Student: The target is a CoA-binding domain-containing protein from Flavobacteriaceae: MINVHTVSLYLSPHRQQEYYNYIIELKPQRVLFNPGTENPEFSQLLTSSRIWWENACTIVLLSTNQYQT

The starting antibody Fv, numbered sequentially along each chain, is: VH: EVQLLQSGAELVRPGALVKLSCKASGFTLDYSPMHWVKQRPEQGLEWFGWIFIGFGIKIYDPKFQGKASITADTSSNTAYLQLSSLTSEDTAVYYCAGQDTENLGIEYWGQGTSVTVSS VL: DVLMTQTPLSLPVSLGDQASISCRSSQSLDRGRGDPFLEWYLQKPGQSPKLLIYKVSNRASGVPDRFSGSGSGTDFTLKISRVEAEDLGVYYCFQASHSSYTFGGGTKLEIK

Modelled complex:
């Protein structure tokens, strides 16, 4: 099994819907919603699936050395 | 008050198919996952899947794929478990159990349905 | 799968005693942030399981404060400070940090 730590989303909320089941089955440790991709519906699903998520810019986290948890 | 009322005991032959029901009240299937848990005689609890019908999501333990089919009907607020190709290993009590939206624990349990597979 | 090993398998006690139940996982339940999804359940004879503790140390609604959970990584403990008759039954730990979710094998708390 492939272990994925973080899924970083650049898709609009509407386009995310076809990936819900895939991402939940993958069960990453974290999902990042980059600016413009925030999705309260998916965030609720991730919380219920016990997957951590945050709204954050991946580039900003990397440039400030905050990407690693 | 949350109640999960499960269908009655089943006595079936090997190779048969059975469909169990779990009718919820006070717990809305659209808003939180419903889990399914197996308990064989003299053994512990075994989680094997959940359904979050409000998002159309089903997750199975790989060991139960092909054996179990979890579905739900939002209009009747009822979850279903279908077990196929039954063997003696499927003799167990099957629980439906609702997840709490705040603490995320499996807080609400049905009374269990006993399935006995006898040759 | 993550293997959850409980010890002891059977724990005889007198009423009023402290009881301690261990749960060890084959993999760390740490998620890098927040408490692990480690839960404790009690199944009394002839009854369905009941949630006692969620996220390692938080008591579910209606659970007396004599129940406490602790631990991290791979090692977790449930303690009952003063055992009462209503506490008898089988205790299960449960992890939901990894797919697939898994229960421990159970610990039977019984009167000497």
């Amino acid at each position: 099994m492939i272990n994925v730590h973080t899924v970083s989303l650049y898709l609009s909320p509407h386009r995310q819907q076809e990936y819900y089941n895939y991402i939940i089955e993958l069960k990453p440790q974290r999902v990042l919603f980059n600016p413009g991709t925030e999705n309260p519906e998916f965030s609720q699903l991730l919380t219920s699936s016990r997957i951590w998520w945050e709204n954050a810019c991946t580039i900003v986290l990397l440039s400030t050395n905050q990407y690693q948890t | 008050e949350v109640q999960l009322l499960q269908s009655g005991a089943e006595l079936v032959r090997p190779g048969a198919l059975v469909k169990l029901s779990c009718k919820a009240s006070g717990f809305t299937l659209d808003y939180s996952p419903m889990h399914w848990v197996k308990q064989r005689p003299e053994q512990g609890l075994e989680w094997f899947g959940w359904i979050f019908i409000g998002f159309g999501i089903k997750i199975y333990d790989p060991k139960f794929q092909g054996k179990a089919s979890i579905t739900a009907d939002t209009s009747s607020n009822t979850a279903y478990l279908q077990l196929s190709s039954l063997t003696s290993e499927d003799t167990a009590v099957y629980y439906c159990a609702g997840q709490d939206t705040e603490n995320l624990g499996i807080e609400y349990w049905g009374q269990g349905t006993s399935v006995t597979v006898s040759s | 799968d993550v293997l959850m090993t409980q010890t002891p398998l059977s724990l005889p006690v007198s009423l009023g005693d402290q009881a301690s139940i261990s749960c060890r996982s084959s993999q760390s339940l740490d998620r890098g942030r927040g408490d692990p999804f480690l839960e404790w359940y009690l199944q009394k004879p002839g009854q369905s399981p009941k949630l006692l503790i969620y996220k390692v140390s938080n008591r579910a609604s209606g659970v007396p404060d004599r129940f406490s959970g602790s631990g991290s990584g791979t090692d977790f403990t449930l303690k009952i400070s003063r055992v009462e008759a209503e506490d008898l039954g089988v205790y299960y730990c449960f992890q939901a940090s990894h797919s697939s979710y898994t229960f421990g094998g159970g610990t039977k708390l019984e009167i000497k």

Tutor: All structures and binding effects here come from computation, not experiment.

Student: What does heavy Y31E, in CDR-H1, do?

Tutor: It is predicted to be tolerated. The tyrosine has no steady target contact, and glutamate only brushes target Q44. The starting design remains our reference, the best so far.

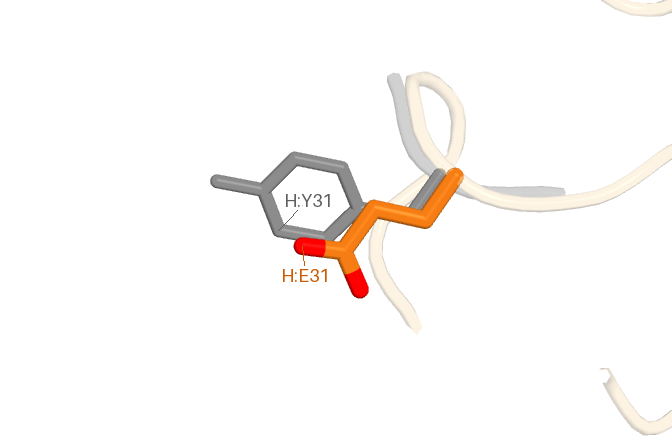
Heavy Y31E, with the old side chain gray and the new orange; target residues, otherwise blue, are too distant to be drawn. Each close-up shows one of several predicted models, with close polar atoms joined by dashes; the text counts only contacts that most of the models share.

Student: And light R33K, in CDR-L1?

Tutor: Predicted binding is unchanged. Lysine, also long and positively charged, rests against target W52 as arginine does. The reference stays.

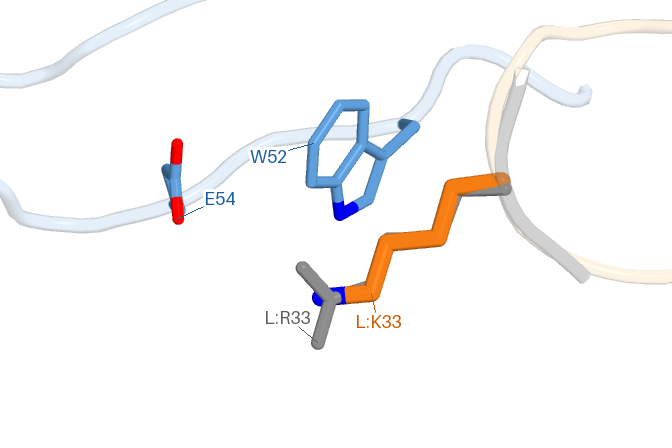
Light R33K with target W52 and E54.

Student: What about heavy F55L, in CDR-H2?

Tutor: This candidate is predicted to bind about as tightly as the reference, and is not kept. Leucine preserves the contacts with target E41 and L45 but loses Y20. Elsewhere, heavy Y31 meets target Q44 and the heavy K58 backbone hydrogen-bonds to target N21, perhaps compensating.

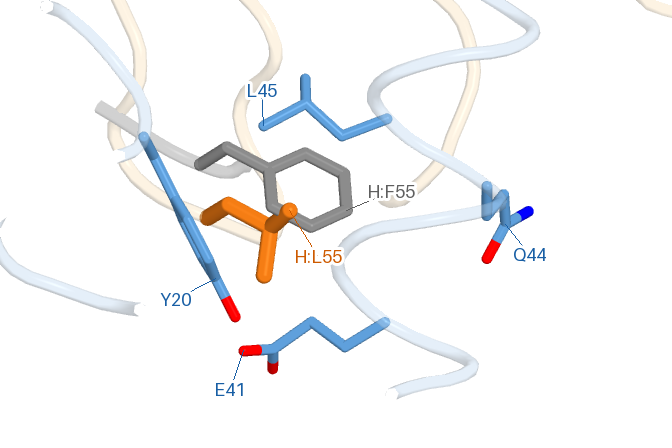
Heavy F55L with target Y20, E41, Q44 and L45.

Student: How does heavy Y31L fare?

Tutor: The predicted effect is neutral. Like glutamate, leucine merely grazes target Q44, although heavy F55 now contacts that residue. Neither replacement engages much of the target, and tyrosine stays.

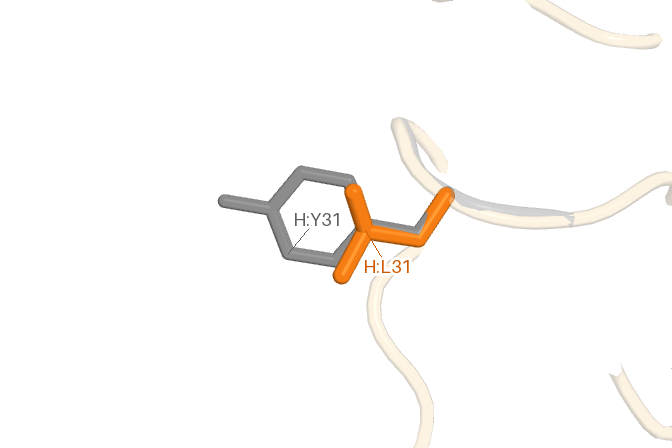
Heavy Y31L, with no target residue near enough to be drawn.

Student: And light R33H?

Tutor: It is predicted to be tolerated, but is not carried forward. Histidine also lies against target W52, so that contact does not require arginine.

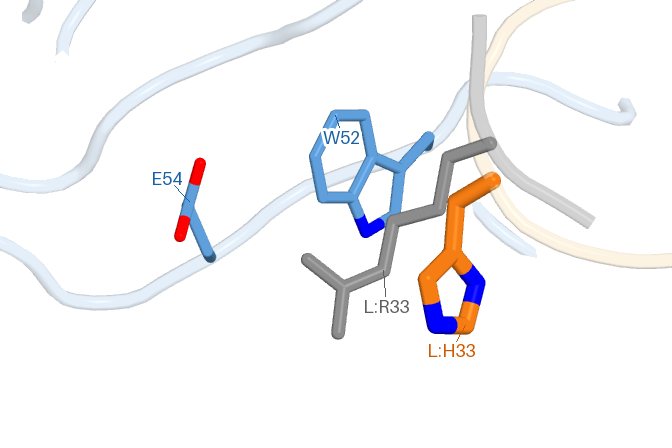
Light R33H with target W52 and E54.

Student: What happens with light Y101E, in CDR-L3?

Tutor: Predicted binding is improved. Tyrosine only skims target K27, S49 and R50, whereas glutamate forms a salt bridge with R50. That arginine already pairs with light E39, and a second carboxylate plausibly suits its positive charge better than an aromatic ring does. Heavy Y31 may contribute too, gaining contacts with target Q44 and L45 and a backbone hydrogen bond to S48. This candidate becomes the reference.

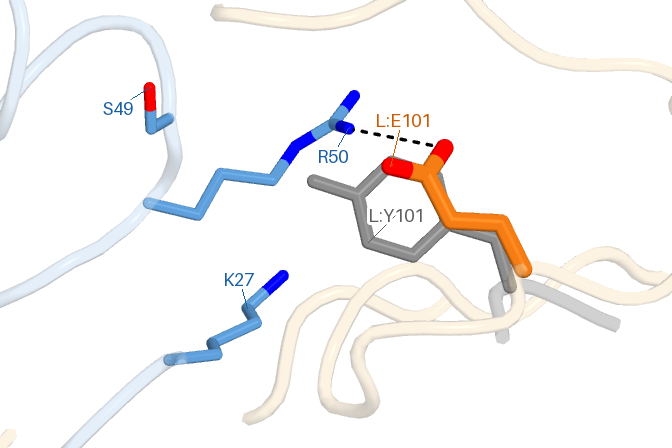
Light Y101E with target K27, S49 and R50.

Student: On that reference, what does light R31A do in CDR-L1?

Tutor: It leaves predicted binding unchanged. Arginine's hydrogen bonds to the backbone of target P28 and R50 give way to an alanine contact with W52, and heavy Y31 loses its new contacts. In possible compensation, light R33 forms a salt bridge with target E54, while heavy P33 and L104 meet target S48 and T47, respectively. The mutation is not kept.

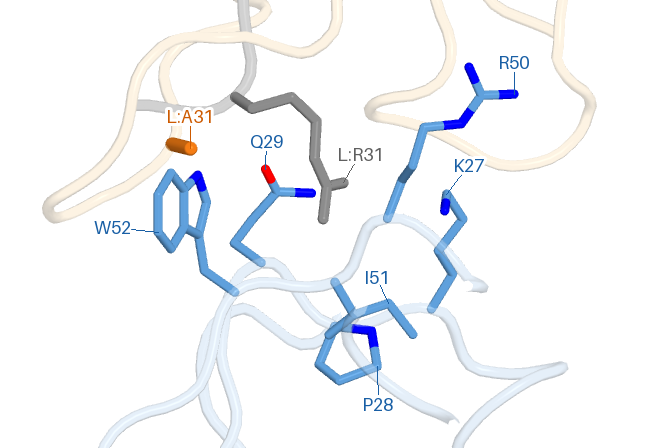
Light R31A with target K27, P28, Q29, R50, I51 and W52.

Student: What about heavy I57T, in CDR-H2?

Tutor: This candidate is predicted to bind more weakly. Isoleucine sits against Y20, N21 and I24 on a target helix. Threonine keeps the latter two and adds a hydrogen bond to N21, but loses Y20. The new bond apparently cannot make up for a smaller hydrophobic surface, so the reference stands.

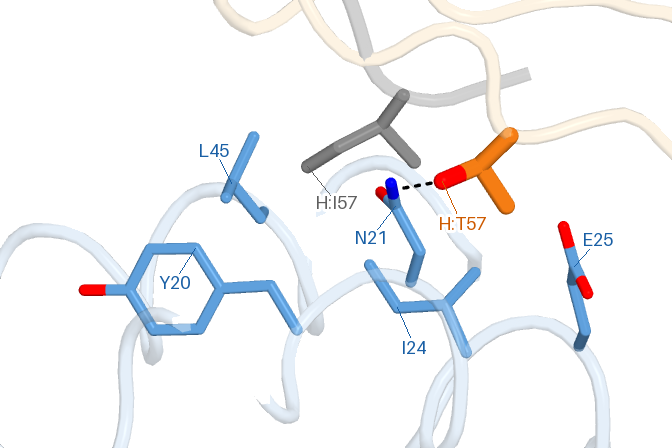
Heavy I57T with target Y20, N21, I24, E25 and L45.

Student: And heavy I57Y?

Tutor: It is predicted to be damaging. Tyrosine contacts target Y20, N21 and L45, but loses I24. Since a smaller and a larger residue each give up part of the helix, isoleucine's shape and nonpolar character probably fit best among the three. It stays.

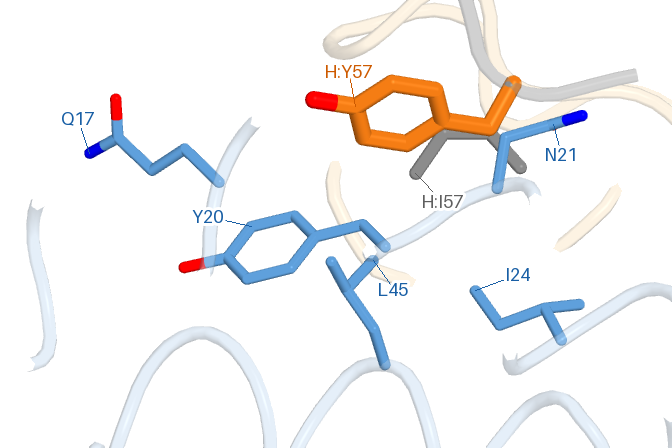
Heavy I57Y with target Q17, Y20, N21, I24 and L45.

Student: How does light R33I fare?

Tutor: The predicted effect is negative, so arginine remains. Isoleucine retains target W52 and adds T69, while heavy P33 gains target S48, so the contacts do not explain the loss. Given that lysine and histidine are tolerated in the starting design, this position may prefer polar residues or dislike branching near the backbone.

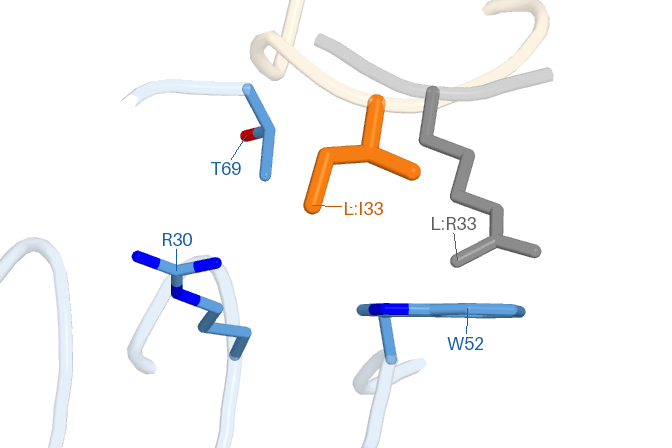
Light R33I with target R30, W52 and T69.

Student: What does heavy I59Y, in CDR-H2, do?

Tutor: Predicted binding is about the same. Tyrosine keeps isoleucine's contact with target E25 but not I24. Heavy W50 loses target S49, heavy Y31 gains target E41, and light S99 trades its contact with target K27 for a hydrogen bond to the E25 backbone. These shifts seem to cancel, and the reference holds.

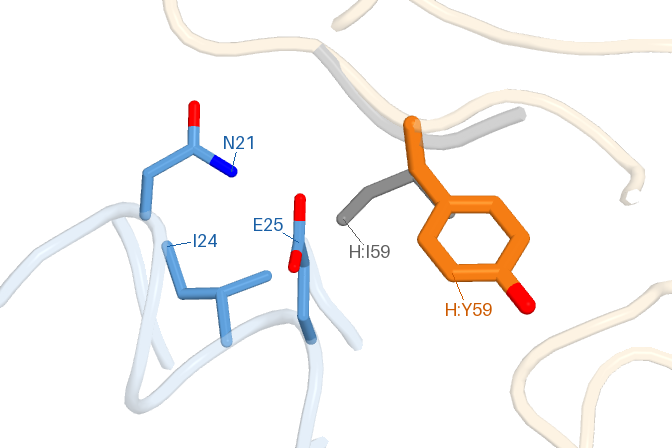
Heavy I59Y with target N21, I24 and E25.

Student: And heavy F55S?

Tutor: It is predicted to be tolerated, though it is not adopted. Phenylalanine leans on target E41 and L45, while serine makes no lasting contact. Together with the leucine result, this suggests the ring contributes little despite touching the target.

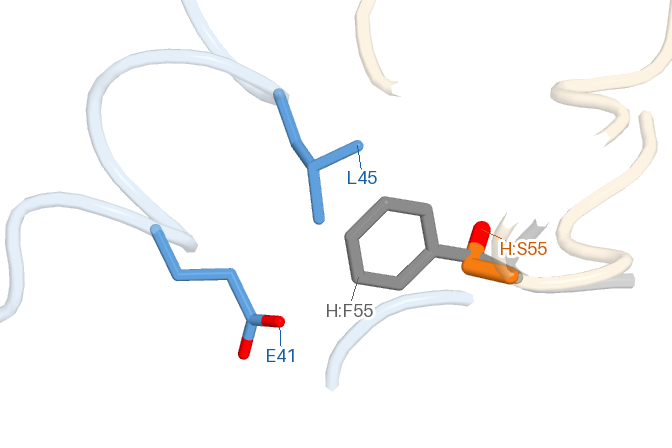
Heavy F55S with target E41 and L45.

Student: What about light G32Y, in CDR-L1?

Tutor: It is predicted to be advantageous. Glycine hardly reaches target Q29, but tyrosine nestles among H5, Q29, R30, W52 and T69. Its backbone hydrogen-bonds to Q29, and its side chain to R30 and the T69 backbone. A broad ring with a polar tip probably suits this mixed aromatic and polar patch. Light R33 and S99 also gain hydrogen bonds to the backbone of target T69 and E25, respectively, and heavy Y31 reaches target E41. This candidate is the new reference.

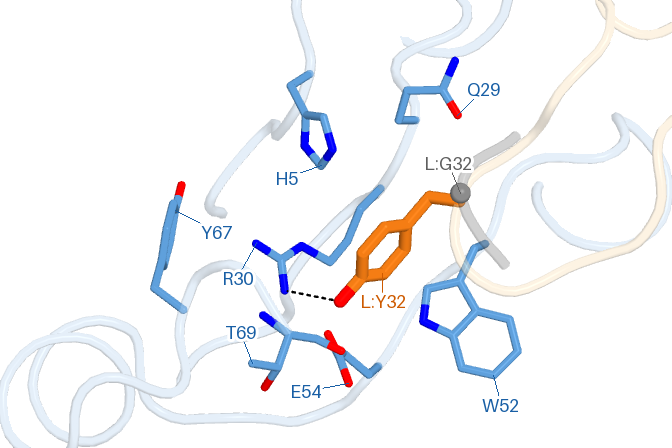
Light G32Y with target H5, Q29, R30, W52 and T69.

Student: What happens with heavy K58I, in CDR-H2?

Tutor: The predicted effect is neutral. Both residues hydrogen-bond to target N21 through their own backbone, which likely explains why the side chain matters little. Lysine stays.

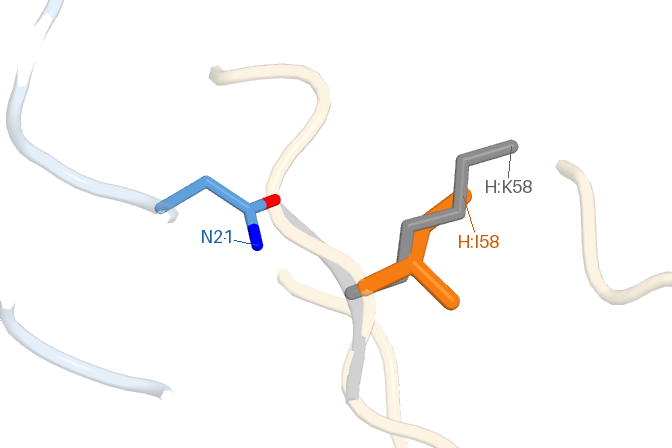
Heavy K58I with target N21.

Student: And light A96G, in CDR-L3?

Tutor: Predicted binding is unchanged. Glycine keeps the backbone hydrogen bond to target K27 and replaces alanine's packing against R50 with another backbone hydrogen bond, seemingly an even exchange. Alanine stays.

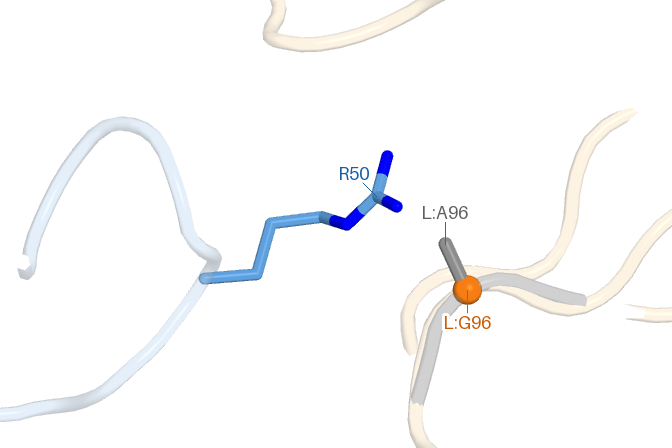
Light A96G with target R50.

Student: Which design is best overall?

Tutor: The one carrying light Y101E and light G32Y. It is predicted to bind far more tightly than the start, with a confidently modelled interface: VH: EVQLLQSGAELVRPGALVKLSCKASGFTLDYSPMHWVKQRPEQGLEWFGWIFIGFGIKIYDPKFQGKASITADTSSNTAYLQLSSLTSEDTAVYYCAGQDTENLGIEYWGQGTSVTVSS VL: DVLMTQTPLSLPVSLGDQASISCRSSQSLDRYRGDPFLEWYLQKPGQSPKLLIYKVSNRASGVPDRFSGSGSGTDFTLKISRVEAEDLGVYYCFQASHSSETFGGGTKLEIK

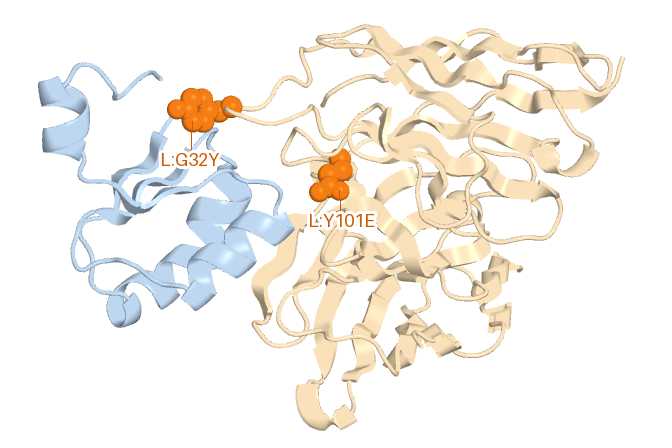
The final complex, with the target pale blue, the binder pale orange, and light Y32 and E101 as orange spheres.

Student: So what does this target want from a binder?

Tutor: The predictions favor surrounding target R50 with acidic residues at light 39 and 101, supported by light F37 and hydrogen bonds from heavy Q99 and the heavy L104 backbone. They favor tyrosine at light 32, packing and hydrogen-bonding in the patch around target R30, W52 and T69. Against the target helices, they favor a medium-sized hydrophobic residue, isoleucine, at heavy 57. Heavy W50 and F52 also cover those helices, though no candidate tests them.

They argue against threonine or tyrosine at heavy 57 and isoleucine at light 33. Heavy 31, 55, 58 and 59 and light 31 and 96 accept the mutations tried without predicted benefit. Both predicted gains come where a residue that scarcely meets the target gives way to one matching the nearby chemistry.